Tuning a minibinder against a fructose PTS IIA component

A phenylalanine, the one aromatic residue on a helix dotted with lysine and arginine, marked this site on the PTS system fructose IIA component of Clostridium celatum. The sequence used may be only one domain of that protein. All structures and effects on binding described here were computed, and none has been tested experimentally.

Target sequence: MVGFIITGHGNFASGLYSACKMLIGERENIEVVDYIDSEKVYDLDKKISSAISNLYGKCEKIIIFCDMINGSPFKRCMVRCIREPNKFYVLTGVNVPILIESISIAENGGNCDSIIEYIKNLFPNTLVEGISKLRDEMKEYEII

Starting minibinder, 86 residues: GLSLADKLTLELIKIADEEGLGDTEEYQENKVAYLKTLAPYMEVADNAEATEAEVKAEYKKHKKDLDDEVEVVALPVLDYFYGAGN

Predicted complex (target, then binder):
């Protein structure tokens, strides 16, 4: 089973997961770690370690989604990944569709490599400028 | 041979040394401690008489110390590549 941790500054992780829950419901293999502005890196580390502890025994692999590269959530997770590179995968660039598709692939028996490959290909398509997208769709109706 | 974790850690140490990122006492102490801790496993792992199980058992005895040392030696390179932001 693949486990997931979402972590980031402020309510990034809890906010992202709240949208995920609205769309697909709760999961027991998903942990959320917020890095609150009143906390120190030590407090963040304790929360990351607790989230890992909840998943470690029941999840063969753990994917950690971080809000950004230049920040403590990413670095503290990378330390764990360096210690255990066959257990942890640490990524950024997560949004609602990326998170949902990662969970869906894992639930359908996909491994971490297939999840990461798929979402790398999906990611550019999650950024849409609406009028350009509309214009692209309308071209099918202008072909005469 | 060496685990993927140890290969990564040795490459991080090499980069830190080449880029001059390791001039703190804390880094140097942990680098030396890590390399001294790792050296016996390299000798056991290269021993033609040692089994894979014997190599794993020796490594496990010292894993906590290695994990603590990895944190200290990795951070300078992580800050260098990814930024020192909080």
């Amino acid at each position: 089973m693949v486990g997931f941790i979402i972590t980031g500054h402020g309510n990034f992780a809890s906010g992202l997961y709240s949208a995920c829950k609205m769309l697909i419901g709760e999961r027991e293999n998903i942990e959320v770690v917020d890095y609150i502005d009143s906390e120190k890196v030590y407090d963040l580390d304790k929360k990351i370690s607790s989230a890992i502890s909840n998943l470690y025994g029941k999840c063969e692999k753990i994917i950690i989604f971080c809000d950004m590269i230049n920040g403590s959530p990413f670095k503290r997770c990378m330390v764990r990944c360096i210690r255990e590179p066959n257990k942890f995968y640490v990524l950024t660039g997560v949004n609602v569709p990326i998170l949902i598709e990662s969970i869906s692939i894992a639930e359908n028996g996909g491994n971490c490599d297939s999840i990461i490959e798929y979402i790398k290909n999906l990611f550019p398509n999650t950024l849409v400028e609406g009028i350009s997208k509309l214009r692209d769709e309308m071209k099918e109706y202008e072909i005469i | 041979g060496l685990s993927l974790a140890d290969k990564l850690t040795l490459e991080l140490i090499k980069i830190a040394d080449e880029e001059g990122l390791g001039d703190t006492e804390e880094y140097q102490e942990n680098k030396v401690a890590y390399l001294k801790t790792l050296a016996p496993y390299m000798e056991v792992a290269d021993n033609a008489e040692a089994t894979e199980a014997e190599v794993k058992a020796e490594y496990k005895k010292h894993k906590k110390d290695l994990d603590d040392e990895v944190e200290v030696v990795a951070l300078p390179v992580l800050d260098y590549f990814y930024g020192a932001g909080n």

The binder's helix 1 laid Leu4, Ala5 and Leu8 against the target's Pro85, and Leu12 against its Ile82. From binder helix 3, Leu78 covered the target's Met78 and Ile82, and Tyr82 covered its Ile69 and Phe74. The binder's Asp67, Glu71 and Asp79 met the target's basic residues, while Gly85 and Asn86 in the binder's tail made hydrogen bonds. A script chose the swaps, all in the binder, and applied each set to the running best, initially this design.

The first variant, p.Leu8Gln/p.Glu71Ala/p.Ala74Tyr/p.Gly83His, came out far behind in the prediction. The model could not place it reliably. Glu71 had formed salt bridges with the target's Arg76 and Arg83, which alanine cannot do, and glutamine put a polar group where Leu8 had rested on the target's Pro85. Either might have hurt, as might the added bulk at the other two positions.

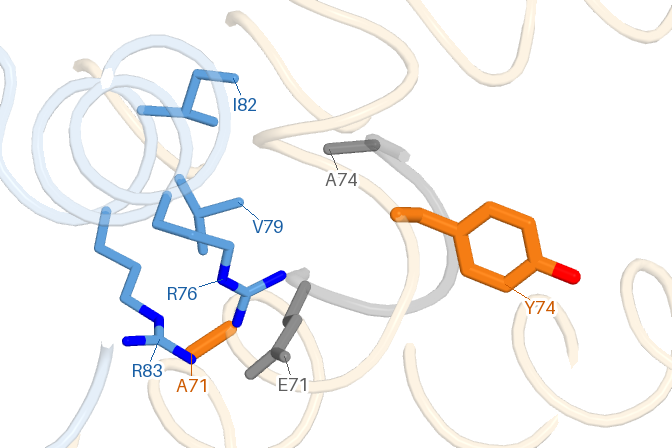
The p.Glu71Ala/p.Ala74Tyr swaps overlaid on the earlier pose near target Arg76, Val79, Ile82 and Arg83, with old side chains gray, new ones orange and target residues blue. Throughout, dashed lines are the polar contacts of just the one model drawn; the description keeps to bonds found in a majority of the models.

With p.Tyr82Met alone, predicted binding was sharply reduced. Methionine still reached the target's Ile69 and Phe74, and the binder's Leu75 gained contact with target Lys75. In the tail, however, Gly85 lost its backbone hydrogen bond to that lysine and Asn86 lost its hold on target Tyr35. A flexible chain may fill this spot less well than a flat ring, and so support the tail less firmly.

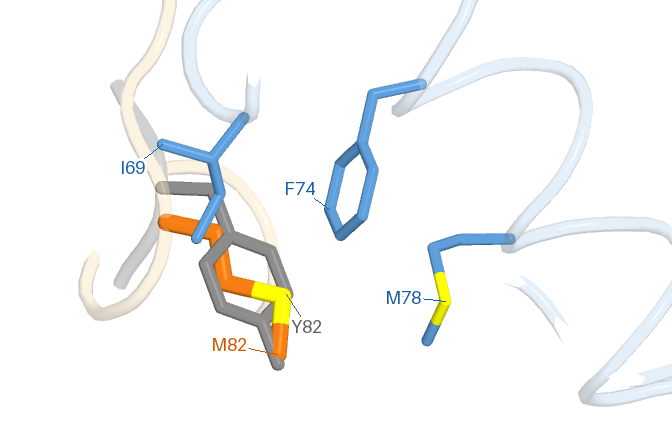
The p.Tyr82Met swap beside target Ile69, Phe74 and Met78.

Next, p.Leu4Met/p.Leu12Val/p.Leu75Trp/p.Asp79Ser was far inferior by the score, with no dependable pose. Serine gave up Asp79's salt bridge to the target's Lys75, and valine shortened the side chain that had reached its Ile82. Tryptophan added a large ring where leucine had only grazed target Arg76 and Val79. The effects could not be separated.

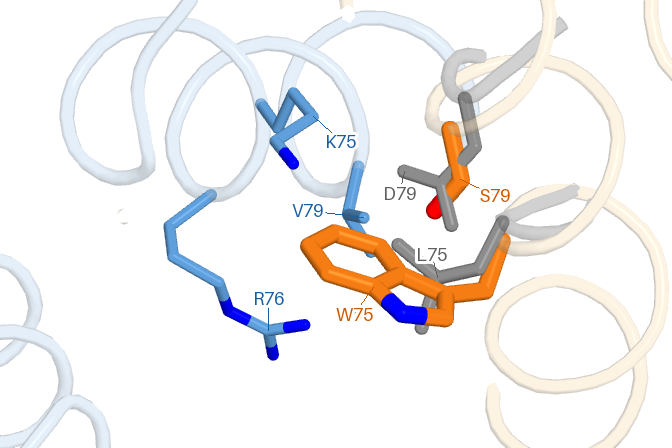
The p.Leu75Trp/p.Asp79Ser swaps near target Lys75, Arg76 and Val79.

The single swap p.Thr9Asp fell far behind in the prediction and left the binder's placement uncertain. Thr9 had only brushed the target's Ile82, but it lay between Leu8 and Leu12 on the contacting side of helix 1. A carboxylate is costly to shield from water, so a charge beside this hydrophobic patch was a plausible cause.

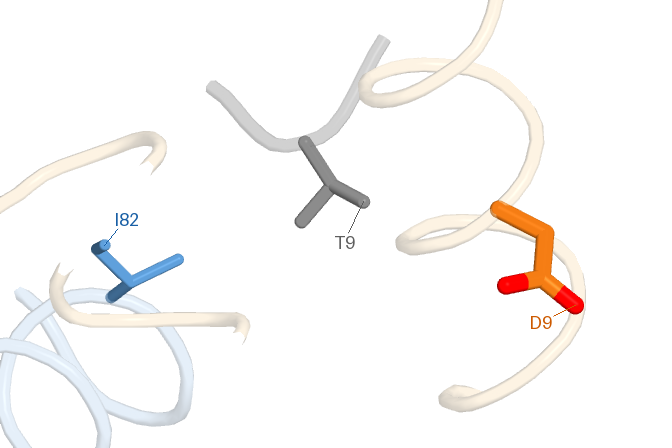
The p.Thr9Asp swap overlaid on the earlier pose beside target Ile82.

Predicted binding for p.Leu4Phe/p.Leu78Ala/p.Tyr82Phe/p.Asn86Thr was greatly reduced, and no trustworthy complex emerged. Alanine removed most of the side chain that had covered the target's Met78 and Ile82. Threonine replaced an asparagine that had hydrogen-bonded to target Tyr35 and Ser72. Those looked like the harsher changes, though neither they nor the new phenylalanines were tested alone.

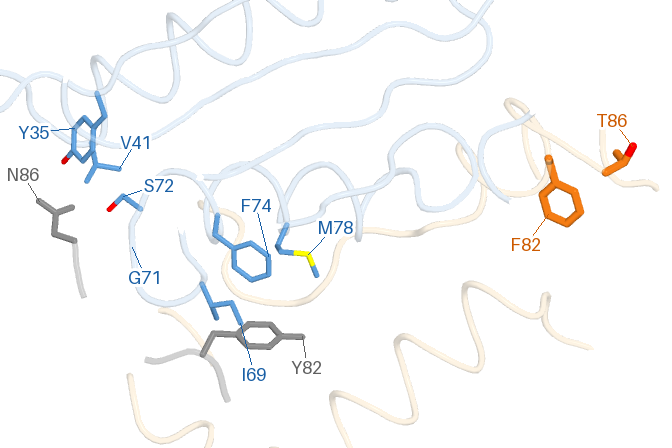
The p.Tyr82Phe/p.Asn86Thr swaps overlaid on the earlier pose near target Tyr35, Ile69, Ser72 and Phe74.

The variant p.Ala74Met/p.Asp79Glu/p.Tyr82Arg/p.Ala84Arg proved much inferior by the score. It had no convincing pose to inspect. Arginine put a charge where Tyr82 had lain on the target's Ile69 and Phe74, and a second arginine arrived near the target's positive Lys75. Both seemed poor chemical matches, while glutamate kept Asp79's charge but altered its reach.

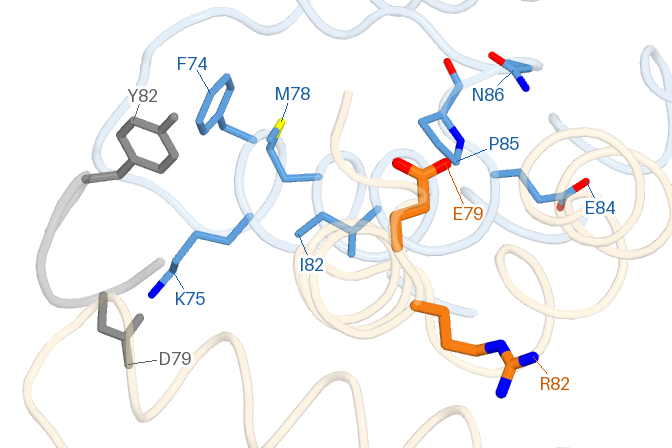
The p.Asp79Glu/p.Tyr82Arg swaps overlaid on the earlier pose near target Phe74, Lys75 and Met78.

For p.Glu71Trp/p.Gly83Leu/p.Gly85Thr/p.Asn86Gly, predicted binding was heavily reduced, and the model settled on no clear arrangement. Tryptophan could not replace Glu71's salt bridges to the target's arginines. Gly85 had bonded through its backbone to target Asn70 and Lys75, and since glycine allows bends that other residues resist, rewriting the tail may have disturbed that fit too.

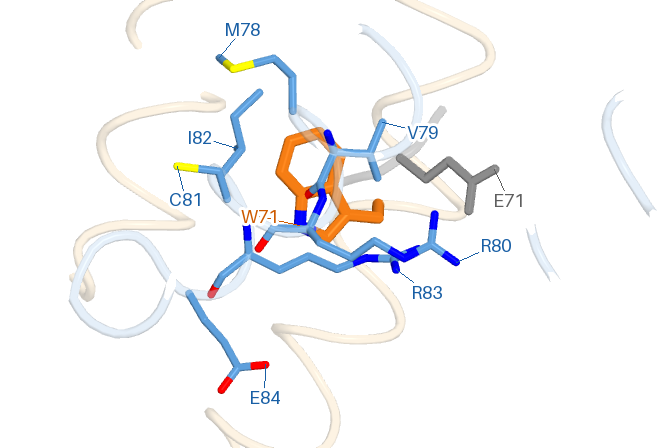
The p.Glu71Trp swap overlaid on the earlier pose near target Val79, Ile82 and Arg83.

The set p.Ala5Gly/p.Leu8Lys/p.Leu75Ile/p.Tyr82Leu ended up well behind in the prediction, without a reliable pose. Ala5 and Leu8 had both rested on the target's Pro85; glycine offered no side chain there, and lysine brought a charge. Leucine also removed the ring next to target Phe74. Both ends of the interface changed at once, so the cause stayed open.

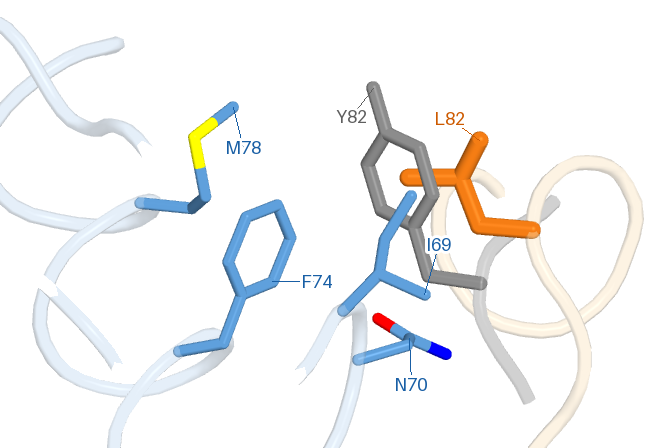
The p.Tyr82Leu swap near target Ile69, Asn70, Phe74 and Met78.

On its own, p.Ala5Leu was inferior by the score, and by a wide margin. The binder could no longer be positioned with confidence. Alanine's methyl group had sat against the target's Pro85, and the likeliest reading was that leucine did not fit the gap. Extra hydrophobic surface is useful only where there is room for it.

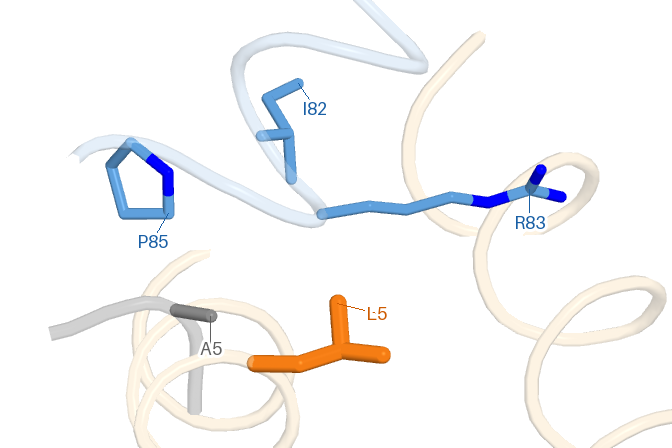
The p.Ala5Leu swap near target Ile82, Arg83 and Pro85.

With p.Asn86Gln, predicted binding was reduced. The last residue kept its backbone hydrogen bonds to the target's His9 and Ser72, but lost the side-chain bonds to target Tyr35 and Ser72 and the packing on Tyr35. The binder's Tyr82 also came off target Ile69, and its Gly85 let go of Lys75. One extra methylene apparently pushed the same amide out of position.

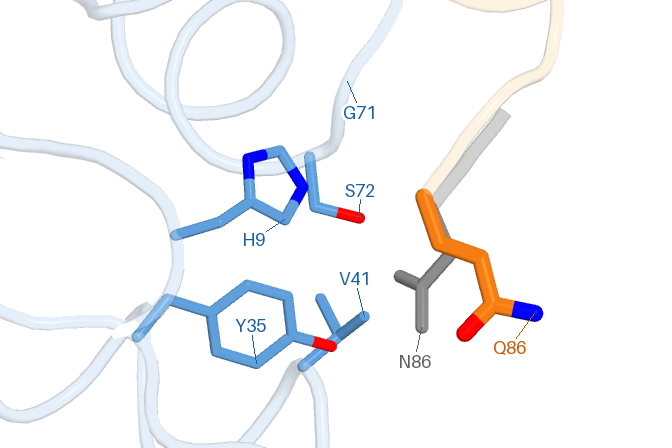
The p.Asn86Gln swap near target His9, Tyr35 and Ser72.

The variant p.Leu8Ile/p.Pro40Lys/p.Phe81Ile/p.Tyr82Phe came out ahead in the prediction and became the running best. Ile8 touched the target's Ile82 as well as Pro85, and Phe82 kept the packing on its Ile69 and Phe74 without a hydroxyl. Binder positions 40 and 81 made no lasting target contact.

Contacts also shifted around the target's Arg83. It gained a hydrogen bond from binder Tyr59 and packing from Val70, traded Asp67's backbone bond and packing for a salt bridge, and lost its salt bridge with Glu71. Broader hydrophobic contact may have helped, but no one swap could be credited.

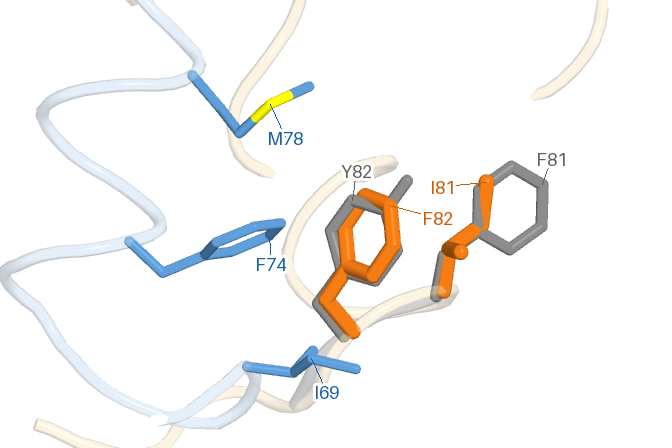
The p.Phe81Ile/p.Tyr82Phe swaps near target Ile69, Phe74 and Met78.

Adding p.Asp6Pro improved predicted binding, and it was carried forward. Asp6 had formed a salt bridge with the target's Arg83, whereas proline made no steady contact. That arginine also lost binder Ala5, Tyr59 and the Asp67 salt bridge, but regained Asp67's backbone bond and packing, and binder Val70 reached target Ile82. Proline can be tolerated near the start of a helix, and here it may have let the binder seat more snugly.

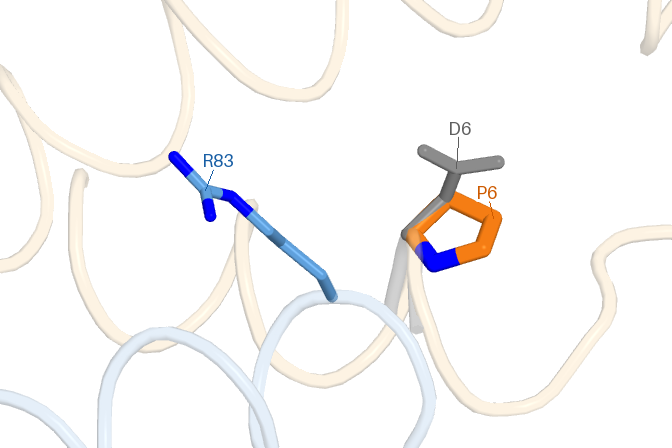
The p.Asp6Pro swap with target Arg83.

Against this new running best, p.Leu12Tyr/p.Leu75Ile/p.Leu78Asn/p.Gly85His was far inferior by the score and gave no credible pose. Leu12 and Leu78 had both packed on the target's Ile82, so one swap enlarged that contact while the other made it polar. Histidine replaced the glycine bonded to target Asn70. Disruption of the hydrophobic patch was a reasonable but unisolated explanation.

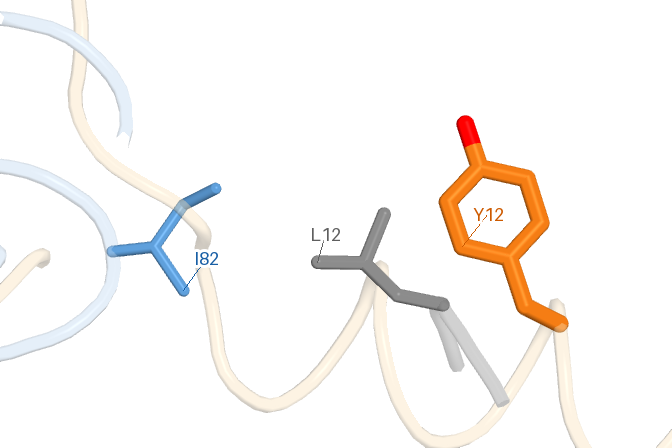
The p.Leu12Tyr swap overlaid on the earlier pose beside target Ile82.

The combination p.Leu4Ile/p.Ile8Phe/p.Leu12Phe/p.Phe82Met landed far behind in the prediction, its placement unresolved. Every swap stayed hydrophobic, which suggested that shape mattered. The new rings may have crowded the target's Ile82 and Pro85, and methionine again displaced an aromatic residue from its Ile69 and Phe74.

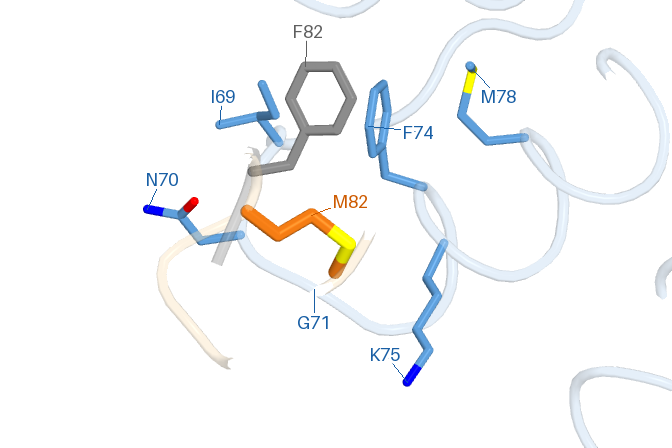
The p.Phe82Met swap near target Ile69, Phe74 and Met78.

The variant p.Val32Ala/p.Thr37Pro/p.Ala53Glu/p.Val73Ile was superior by the score and took over as the running best. None of these positions held a steady target contact before or after. Elsewhere, binder Gly85 regained its backbone bond to target Lys75, while Leu75 left that lysine. Binder Glu71 moved away from the like-charged target Asp45 and lost an on-and-off salt bridge with Arg83. The contacts did not clearly explain the gain, which may have come through the binder's own fold.

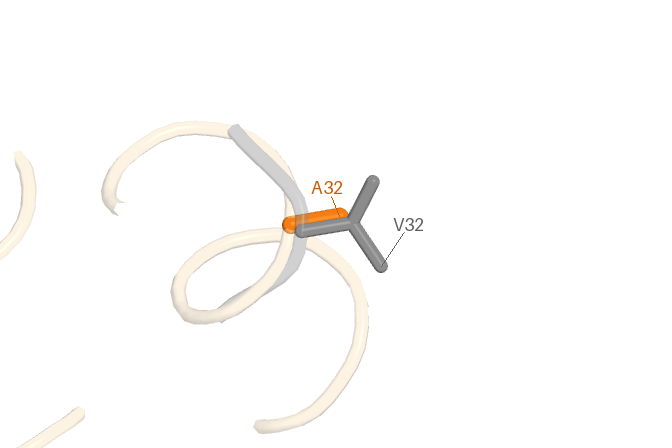
The p.Val32Ala swap, with no target residue near enough to draw.

Predicted binding was essentially unchanged by p.Asp79Asn, so Asp79 stayed. Its salt bridge to the target's Lys75 became a hydrogen bond. The binder's Leu78 and Gly83 picked up contacts with the same lysine, and its Asn86 added a hydrogen bond to target Ser72. A neutral acceptor seemed sufficient here, perhaps because the neighbors compensated.

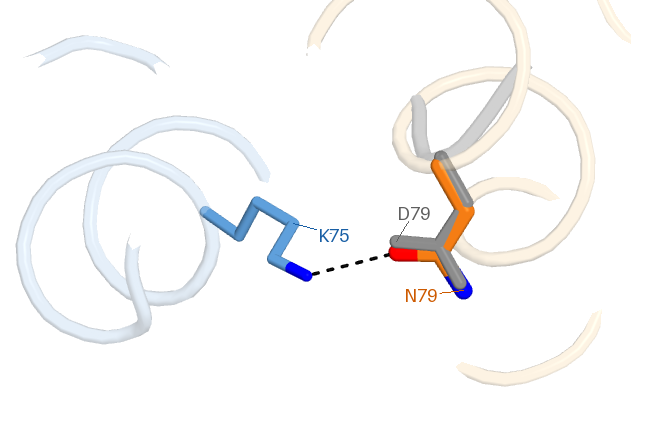
The p.Asp79Asn swap beside target Lys75.

With p.Leu4Ile/p.Tyr59Phe/p.Glu71Asp/p.Leu75Phe, the design came out far behind in the prediction. Ile4 still touched the target's Pro85, and Asp71 kept both the salt bridge to its Arg76 and the packing on Val79. Phe59 lost only a glancing contact with target Arg83, while Phe75 added packing on target Lys75, Arg76 and Val79. Nothing in these contacts accounted for so large a drop.

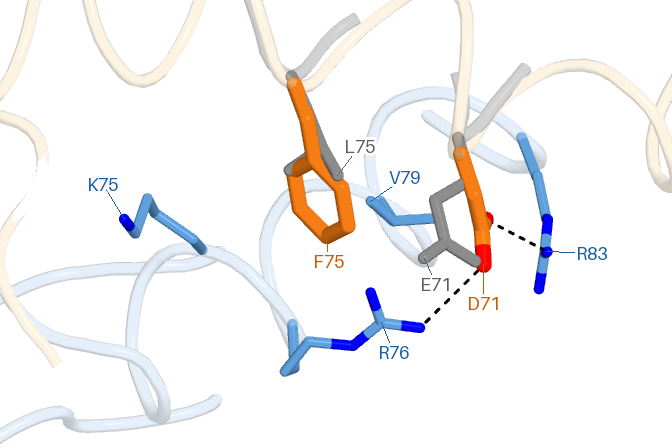
The p.Glu71Asp/p.Leu75Phe swaps near target Lys75, Arg76, Val79 and Arg83.

Predicted binding was strongly reduced for p.Ile8Ala/p.Lys63Arg/p.Glu71Lys/p.Asn86Leu, which found no reliable pose. Lys71 reversed the charge that had paired with the target's Arg76, and alanine trimmed the contact with its Ile82 and Pro85. Leucine made the tail greasy beside target His9 and Ser72. Arginine at least kept the charge with which Lys63 had bridged to target Glu84, but individual effects were unknown.

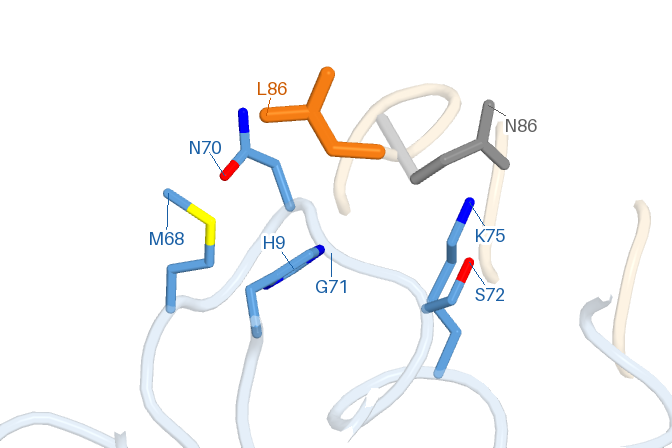
The p.Asn86Leu swap near target His9, Asn70, Ser72 and Lys75.

The best design overall carried p.Asp6Pro/p.Leu8Ile/p.Val32Ala/p.Thr37Pro/p.Pro40Lys/p.Ala53Glu/p.Val73Ile/p.Phe81Ile/p.Tyr82Phe. It came out far ahead of the start in the prediction, with a confidently modeled interface.

Final sequence: GLSLAPKITLELIKIADEEGLGDTEEYQENKAAYLKPLAKYMEVADNAEATEEEVKAEYKKHKKDLDDEVEVIALPVLDYIFGAGN

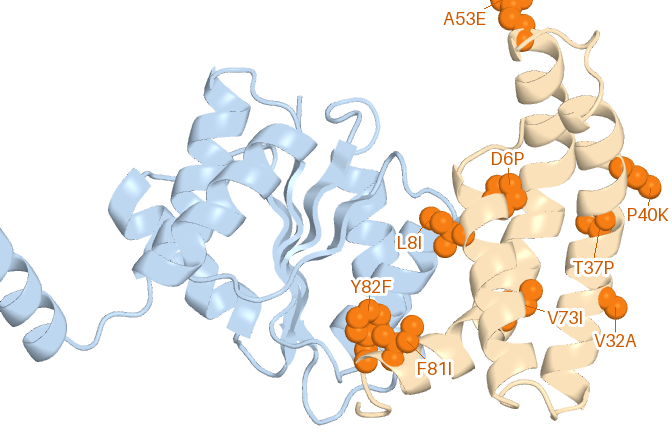
The final complex, with the target pale blue, the binder pale orange and side chains that differ from the start as orange spheres.

The predictions favored close-fitting aliphatic cover for the target's Met78, Ile82 and Pro85, supplied by binder Leu4, Ile8, Leu12, Val70 and Leu78, with a small alanine at binder position 5. Against target Ile69 and Phe74, they favored an aromatic ring at binder position 82, where the hydroxyl appeared dispensable.

Around those patches, the favored design paired binder Glu71 with target Arg76 and binder Lys63 with target Glu84, and set Asp67 against target Arg83. Target Lys75 accepted either aspartate or asparagine at binder position 79. The favored tail kept Gly85 and Asn86, whose backbones bonded to target Lys75, His9 and Ser72.

The clearest things to avoid, each tested alone in the binder, were leucine's bulk at position 5, aspartate's charge at 9, methionine in place of the ring at 82 and the longer amide at 86. The predictions also disfavored removing the acid at binder position 71 or cutting back Leu78, though those changes only ever came in company with others.